Binder design notes: a 64-residue minibinder against DUF3124 domain-containing protein

The target is the DUF3124 domain-containing protein from Deinococcus sonorensis.

Target sequence: MPTPLQPADLSAQTLLAAPTRITVDAQPLEARASAWYGTAQGNPNPFIVSVRVQTLDGAPLPAGTQLVTAYLVRGTQASQGRFVLEQNRGPQAAMQEWVSRTRADRTAFPNGAQLQVVALLNTSQGRQLLRVSPDVTVTTPN

Starting binder sequence: MLKFSKDLLEDLARYLRITGKDNGYSPEKVEEVIRRIVRRNRSIPGSRNEAFRYVNKLFKEFVQ

Computed backbone of the complex, before any changes:
């Protein structure tokens, strides 16, 4: 059984102020995200969030760039989850993707909801927040 | 009629890759099915949700 999202350890106000672009080792980085409910057979379908961090120009991501967690903001409510690297694309990759699979909570994240997503990254220059742009719409594929 | 934007196509493919993995299909099978869906469909009518439902239906059909 997947675990639920946890309350965020940062306020919605702090998270929403995060920049949508940061610079690490002279490389500008941005993030994108997607969210949907899973469609796996025979199980309660989890809430799935994909977060991708990428360089703007296709250069390799700076070494040591790792997602610590990501935050989901809706209104004044903020949650966080455990994200796992989906597939290591290697040290030359310009983008890496992390995915969270959590217990569905359609009251908190109803179909069509607009979410702000904010990544917390470990980088060679320390921990930094990076707000996903554009905002994410919860998608129901069924 | 909604044409595939680069962003929507990438999101649809991402959805199918993650969903296919979660349903136990090999990456090779998933990529084959994605190619079949893209080859057959240059545009998808409707909203973003309708596009995801449509490709999900095609995926289920093509994996049998």
């Amino acid at each position: 059984m997947p675990t639920p999202l946890q309350p965020a350890d940062l306020s919605a106000q702090t998270l929403l102020a995060a920049p949508t672009r940061i610079t690490v080792d002279a490389q500008p980085l941005e993030a994108r995200a997607s969210a949907w409910y899973g469609t796996a057979q025979g199980n309660p379908n989890p809430f799935i969030v994909s977060v991708r961090v990428q360089t703007l120009d296709g250069a390799p991501l700076p070494a040591g760039t790792q997602l610590v967690t990501a935050y989901l903001v809706r209104g004044t409510q903020a949650s966080q989850g455990r994200f796992v690297l989906e597939q290591n694309r290697g040290p030359q990759a310009a983008m890496q993707e992390w995915v969270s699979r959590t217990r569905a909570d359609r009251t908190a994240f109803p179909n069509g909801a607009q979410l702000q997503v904010v990544a917390l990254l470990n980088t060679s220059q320390g921990r930094q927040l990076l707000r996903v742009s554009p905002d994410v719409t919860v998608t129901t594929p069924n | 009629m909604l044409k595939f934007s680069k962003d929507l196509l990438e999101d649809l493919a991402r959805y199918l890759r993650i969903t296919g993995k979660d349903n136990g299909y090999s990456p090779e099978k998933v990529e084959e099915v994605i190619r079949r869906i893209v080859r057959r469909n240059r545009s998808i009518p409707g909203s973003r949700n309708e596009a995801f439902r449509y490709v999900n239906k095609l995926f289920k059909e093509f994996v049998q």

Every structure, contact and binding outcome below was computed by a structure prediction model; nothing was measured in an assay.

The first step made the substitution N49L in the binder's helix 3. In the starting design, N49 only grazed the target's V138, T139 and T140. Binding to the target was assessed for the N49L variant, which was predicted to bind more strongly than the parent, so L49 was carried forward. The new side chain still made only light contact, now with T139 and T140. Elsewhere, D11 lost its hydrogen bond to the target's S34, Y15 lost one to T39, and I18 no longer touched I48. The contacts therefore don't explain the gain.

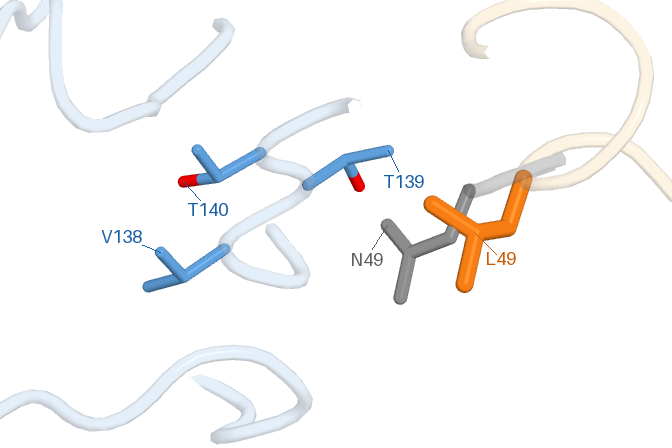
N49L in the binder, with the old side chain in gray, the new one in orange and the target's V138, T139 and T140 in blue. Here and below, any dashes link polar atoms that lie close in one sampled model; only those that persist from model to model count as bonds in the text.

The next step tried I18V in helix 1, where the parent's I18 lay against the target's W36. I18V in the binder was predicted to weaken binding to the target by a large margin, and the parent kept its isoleucine. The model did not settle on a position for V18. Valine is one carbon shorter than isoleucine, so it probably offered W36 less greasy surface, though that alone seems a thin account of so large a drop.

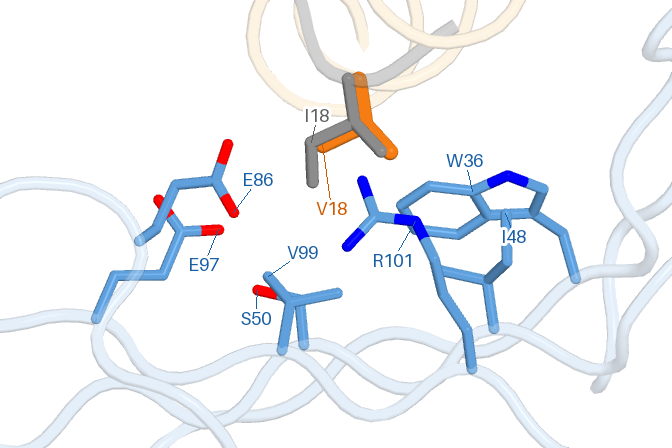
I18V in the binder, with the target's W36, I48, S50, E86, E97, V99 and R101.

Two substitutions then came together: Y15F in helix 1 and N41H in a loop. Y15 sat against the target's W36 and P141, while N41 had no lasting contact. With Y15F and N41H, the predicted affinity of the binder for the target fell far below the parent's, and neither was kept. Yet F15 still covered W36 and P141, and H41 touched nothing steadily. I18 even regained I48, N23 met A40, and N56 formed a hydrogen bond to N142. The contacts give no reason for the loss, and the pair can't be separated here.

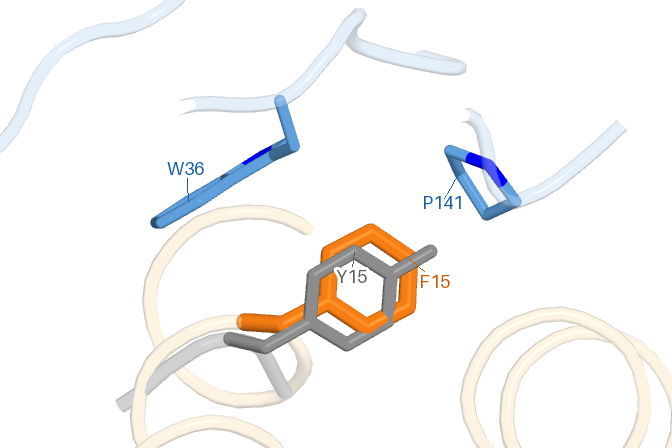
Y15F in the binder, with the target's W36 and P141.

Another paired step combined R14Q in helix 1 with R53K in helix 3. R14 formed a salt bridge with the target's E97 and lay against both E97 and R52, which put two positive charges near each other. R53 rested on P141. The R14Q, R53K variant showed improved predicted binding to the target, and both changes entered the parent. Q14 kept its contact with R52 and E97 and formed hydrogen bonds to R89 and E97; K53 stayed on P141. D7 now also lay against R32, and D11 gained a salt bridge with it. A neutral, polar side chain at 14 probably suits a patch holding both charges, but this step alone doesn't show which substitution mattered.

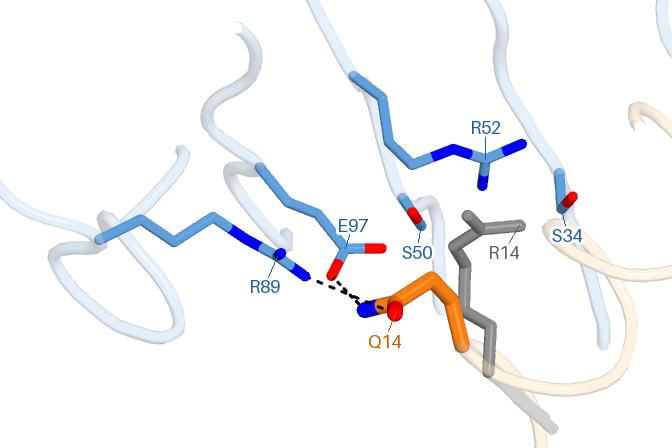
R14Q in the binder, with the target's S34, S50, R52, R89 and E97.

Y15F was then tried by itself in the new parent, where Y15 again lay against the target's W36 and P141. With Y15F installed, the binder was expected to prove equivalent to the parent, which was left unchanged. F15 held the same two residues, I18 also touched I48, and the side chain of N23 formed a hydrogen bond to the backbone of T39. The aromatic ring seems to be what counts here, with the tyrosine's hydroxyl dispensable.

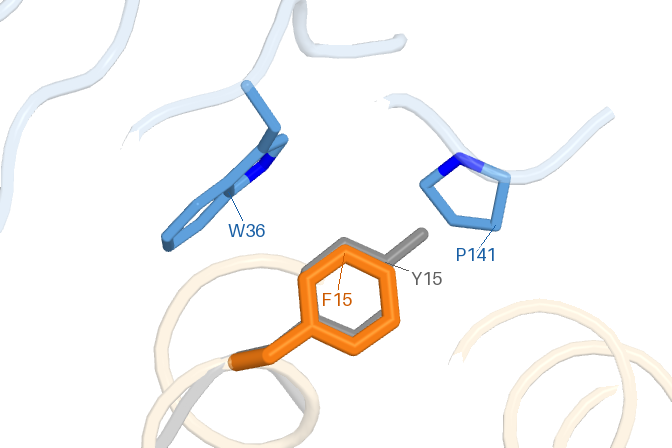
Y15F in the binder, with the target's W36 and P141.

The following step paired I18A in helix 1 with R48S in helix 3. I18 lay against the target's W36 and V99; R48 formed a hydrogen bond to S34, although it also sat near the like-charged R32. Binding to the target was assessed for the I18A, R48S variant, and it was predicted to bind far less strongly than the parent, which stayed in place. Neither new side chain had a position the model was sure of. Both are much smaller than those they replaced, so lost reach is a likely cause, but the damage can't be divided between them.

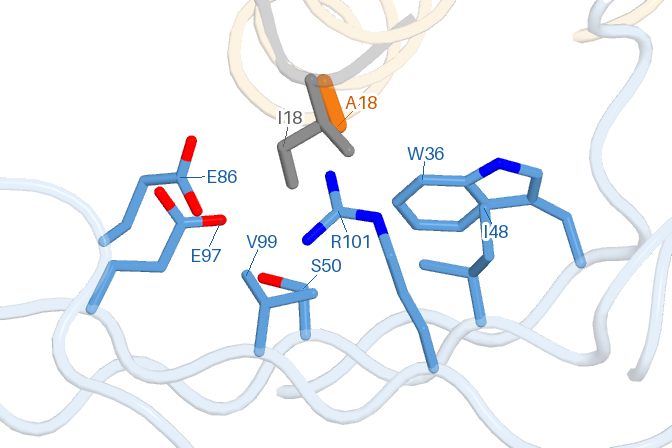
I18A in the binder, with the target's W36, I48, S50, E86, E97, V99 and R101.

R48 was next changed alone, to leucine. The parent's arginine had its hydrogen bond to the target's S34 and its uneasy closeness to R32. R48L in the binder was predicted to weaken binding to the target severely, and R48 remained. L48 found no lasting contact. Leucine's side chain can't form hydrogen bonds, so the loss of the link to S34 is the likeliest reason; removing the like charge beside R32 evidently didn't make up for it.

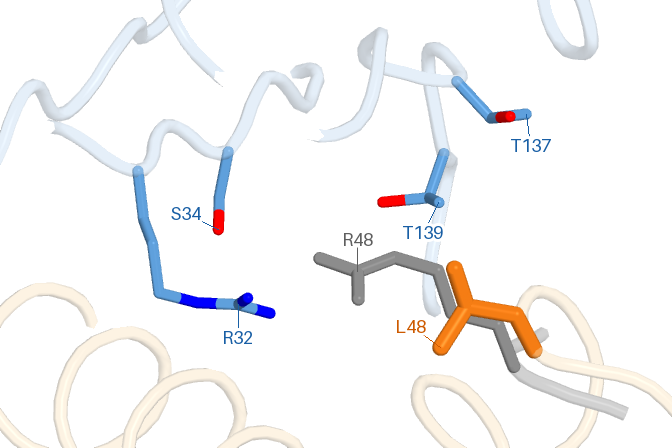
R48L in the binder, with the target's R32, S34, T137 and T139.

Position 15 in helix 1 came up again with Y15K, which replaced the ring resting on the target's W36 and P141. With Y15K, the predicted affinity of the binder for the target dropped steeply, and the parent stood. K15 still lay against W36 and formed a hydrogen bond to T139, but lost P141. D11 lost its salt bridges with R32 and R52, although it gained a hydrogen bond to S34. Lysine has no aromatic ring to lay on W36 and P141, which probably explains much of the loss.

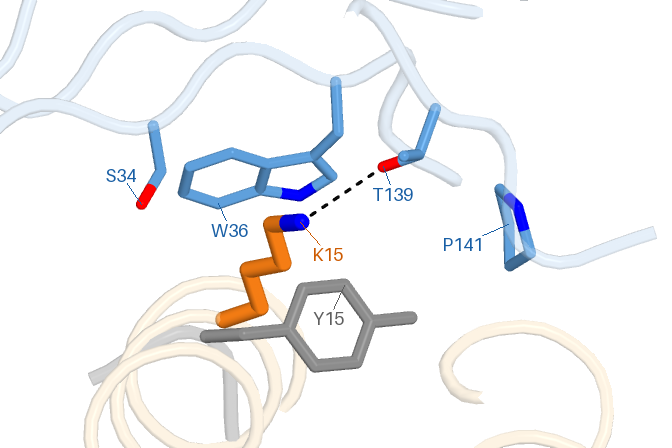
Y15K in the binder, with the target's S34, W36, T139 and P141.

P27K altered helix 2, at a residue that made no steady contact with the target. The P27K variant showed predicted binding to the target about level with the parent's, and was not adopted. K27 formed a hydrogen bond to Q87. One added polar contact, away from the residues that carry most of the interface, probably brings little.

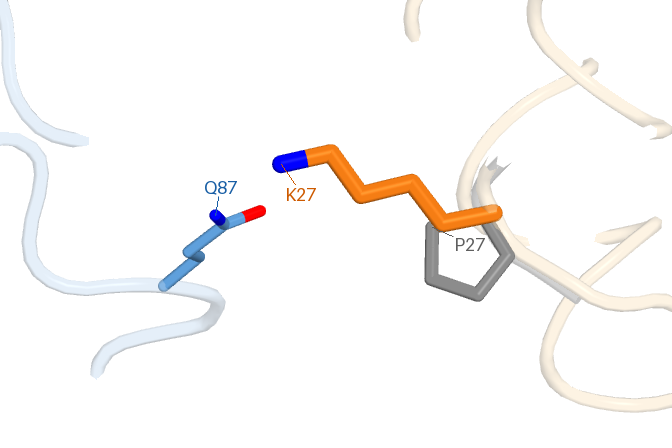
P27K in the binder, with the target's Q87.

I44L, in a loop, was combined with L49N in helix 3. I44 had no steady contact; L49 lay against the target's T139. With I44L and L49N installed, the binder was expected to be equivalent to the parent, so neither was taken up. L44 touched nothing steadily. N49 stayed on T139 and formed hydrogen bonds to T140, both to its backbone and to its side chain. K53 also met T140, N56 bonded to the backbone of P141, and K60 bonded to N142. The polar contacts may have offset the loss of leucine's greasy surface.

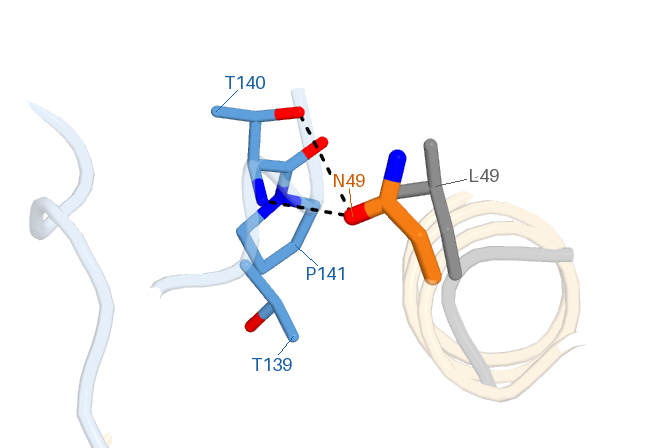
L49N in the binder, with the target's T139, T140 and P141.

Two glutamines went into helix 3 together, R48Q and F52Q. R48 had its hydrogen bond to the target's S34, and F52 covered T139 and P141. Binding to the target was assessed for the R48Q, F52Q variant, which was predicted to bind about as strongly as the parent; the parent was retained. Q48 only brushed S34, T137 and T139, while Q52 formed a hydrogen bond to T139 and stayed against P141. L49 gained P141 as N56 lost it. Glutamine is long and polar, which may let it stand in at both places.

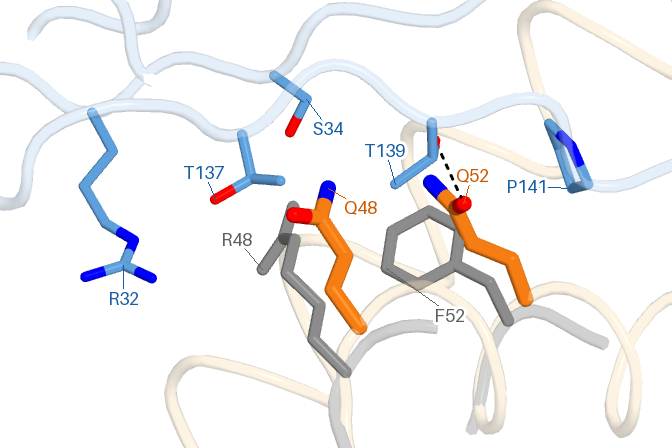
R48Q and F52Q in the binder, with the target's R32, S34, T137, T139 and P141.

R48G removed the side chain at position 48, and with it the group that had bonded to the target's S34. R48G in the binder was predicted to weaken binding to the target greatly, and it was set aside. G48 made no steady contact, and F52 came off P141, despite new hydrogen bonds from N56 to the backbone of P141 and from K60 to N142. With no side chain, glycine can't reach S34, which is the probable cause.

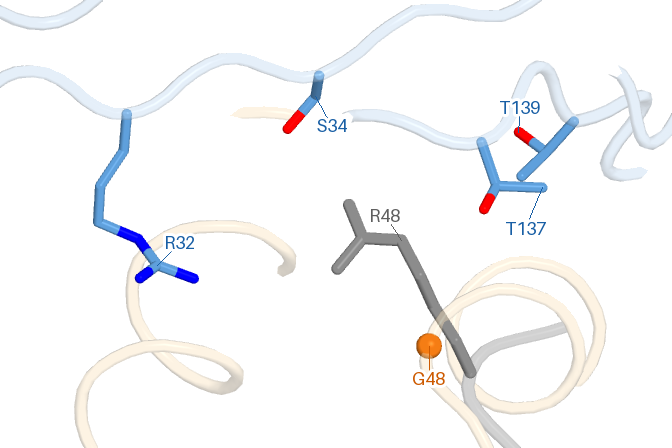
R48G in the binder, with the target's R32, S34, T137 and T139.

Y15F and L49N were then combined. Y15 lay on the target's W36 and P141, and L49 on T139. With Y15F and L49N, the predicted affinity of the binder for the target stayed about where it was, and the parent went on unaltered. F15 held both of its partners; N49 held T139 and formed a hydrogen bond to the backbone of T140. The ring was kept at 15 and a polar contact was added at 49, which probably explains why the pair was tolerated.

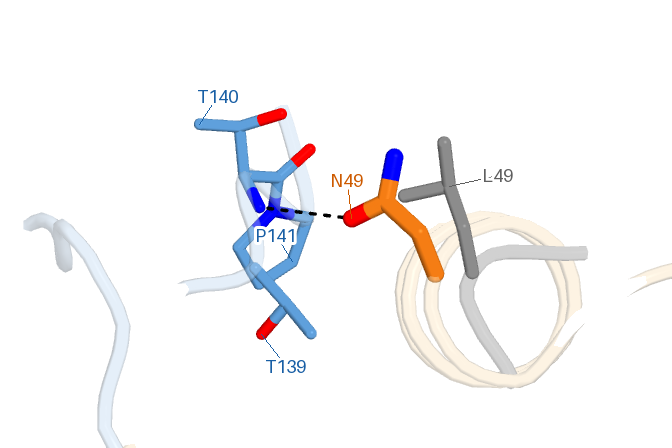
L49N in the binder, with the target's T139, T140 and P141.

D11H changed an acid in helix 1 that formed salt bridges with the target's R32 and R52. The D11H variant showed greatly reduced predicted binding to the target, and D11 stayed. The model placed H11 without confidence. Histidine carries no negative charge to pair with the two arginines, and that is the likely reason.

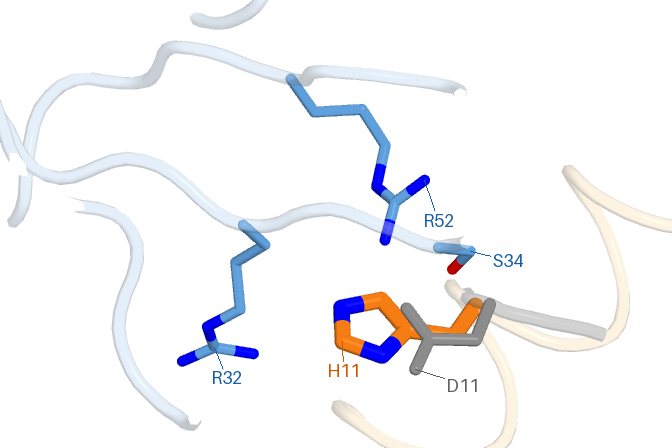
D11H in the binder, with the target's R32, S34 and R52.

I18V returned, this time with N41H. I18 lay against the target's W36 and V99, and N41 had no steady partner. With I18V and N41H installed, the binder was expected to prove an equivalent one, and the parent was not replaced. V18 now settled against W36, I48 and V99, while H41 still touched nothing steadily. Valine keeps a greasy, branched side chain, which may suffice when it is well placed. I18V alone had fared far worse, but in an earlier parent, so N41H can't be credited with the difference.

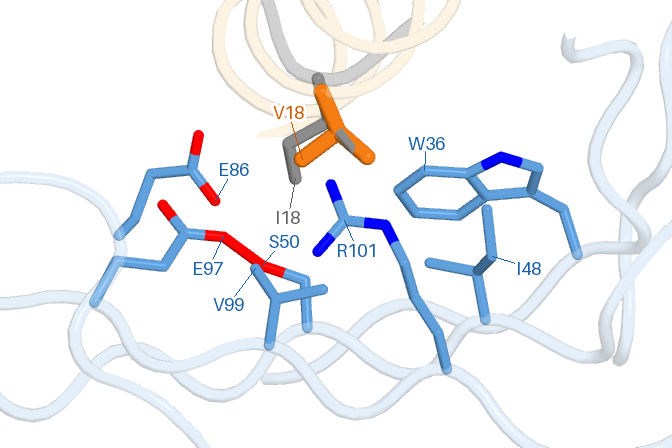
I18V in the binder, with the target's W36, I48, S50, E86, E97, V99 and R101.

K53Q changed a helix 3 lysine that rested on the target's P141. Binding to the target was assessed for the K53Q variant, and it was predicted to bind about as strongly as the parent, which carried on. Q53 kept P141, though Q14 lost its hydrogen bond to R89. Since proline has no charge, a positive charge at 53 probably matters little.

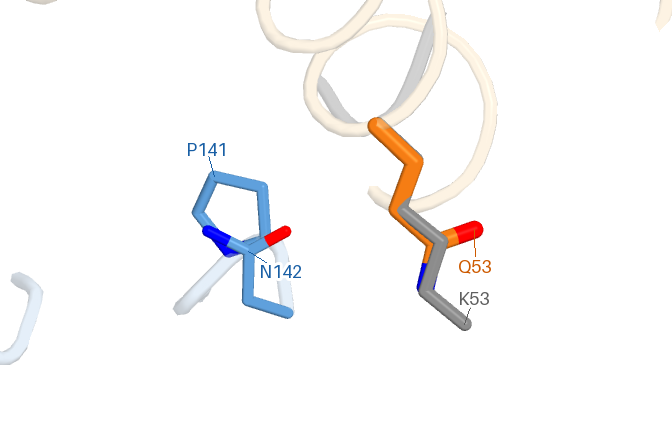
K53Q in the binder, with the target's P141 and N142.

L49M and F52G were made together in helix 3, where L49 lay on the target's T139 and F52 on T139 and P141. L49M with F52G in the binder was predicted to weaken binding to the target by a wide margin, and the parent held. Neither new residue was placed with confidence. Glycine leaves nothing at 52 to cover T139 and P141, a plausible cause, but the share due to L49M is unknown.

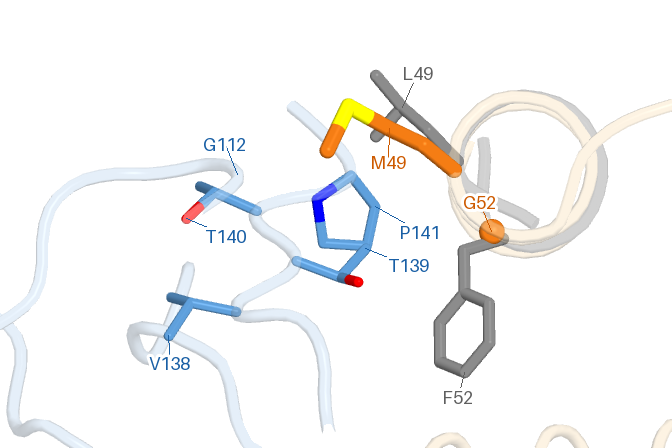
L49M and F52G in the binder, with the target's G112, V138, T139, T140 and P141.

F52W swapped one aromatic side chain for a larger one at the spot covering the target's T139 and P141. With F52W, the predicted affinity of the binder for the target fell clearly, if less drastically than in the worst steps, and F52 was kept. W52 touched W36 and T139 but lost P141, and L49 came away from T139. The extra bulk probably fits poorly here.

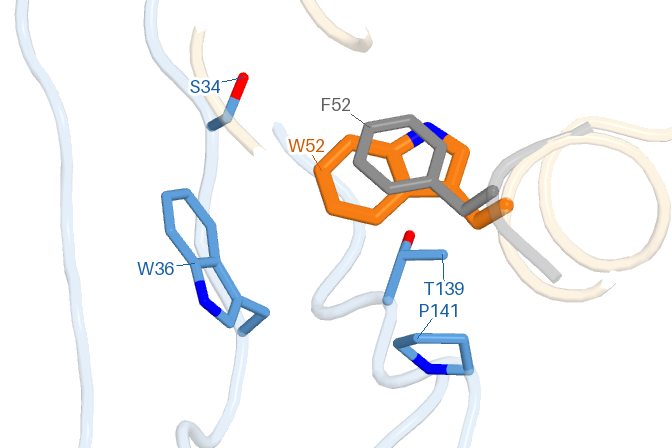
F52W in the binder, with the target's S34, W36, T139 and P141.

K53R put arginine back at position 53, in place of the lysine resting on the target's P141. The K53R variant showed predicted binding to the target much like the parent's, and the lysine stayed. R53 kept P141 and added a hydrogen bond to its backbone. Because this variant differs from the earlier R14, R53 parent only by R14Q, most of that paired step's predicted gain probably came from position 14.

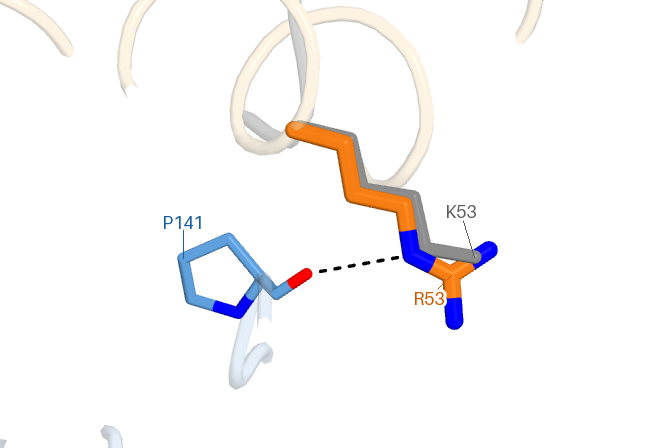
K53R in the binder, with the target's P141.

The best design overall was the parent left after K53R: the starting binder with R14Q, N49L and R53K. It was predicted to bind far more strongly than the start.

Final binder sequence: MLKFSKDLLEDLAQYLRITGKDNGYSPEKVEEVIRRIVRRNRSIPGSRLEAFKYVNKLFKEFVQ

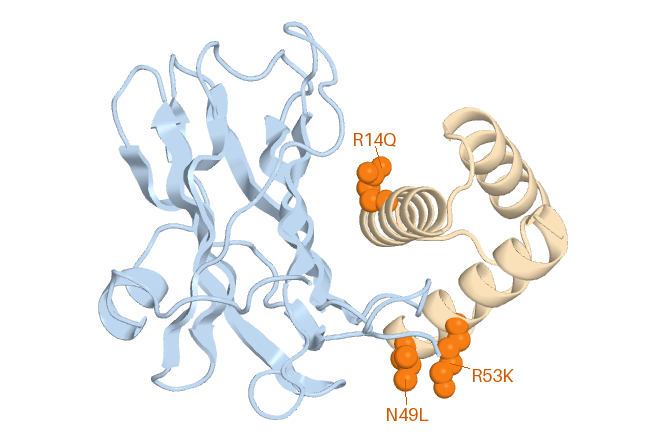
The whole final complex, with the target in pale blue, the binder in pale orange and the side chains that differ from the start as orange spheres.

Taken together, the predictions favor a binder that answers the target's arginines with acids, covers W36 and P141, and keeps a polar reach toward S34. At position 11 they favor aspartate, paired with R32 and R52; the uncharged or weakly charged histidine did badly. D7 and D22 also form salt bridges, with R32 and R101, and K21 forms one with E86, but none of these was tested. Position 14 favors neutral, polar glutamine between R52, R89 and E97.

Position 15 wants an aromatic ring on W36 and P141. Phenylalanine matched tyrosine alone and beside L49N, though it did badly with N41H in an earlier parent; lysine is best avoided. Position 18 wants a branched, greasy side chain against W36 and V99. Isoleucine is the safer choice, since valine gave mixed results, and alanine failed only in company with R48S.

Position 48 needs a long, polar side chain: arginine served, glutamine was tolerated alongside F52Q, and leucine and glycine cost a great deal. At 52, phenylalanine suits T139 and P141, and glutamine passed in that same pair. Tryptophan looks too large, and glycine is a risk, though it was tried only with L49M. Position 49 is less clear: leucine helped at first, yet asparagine later did equally well in two paired steps. Position 53 accepts lysine, arginine or glutamine against P141, so it is a poor place to look for large gains.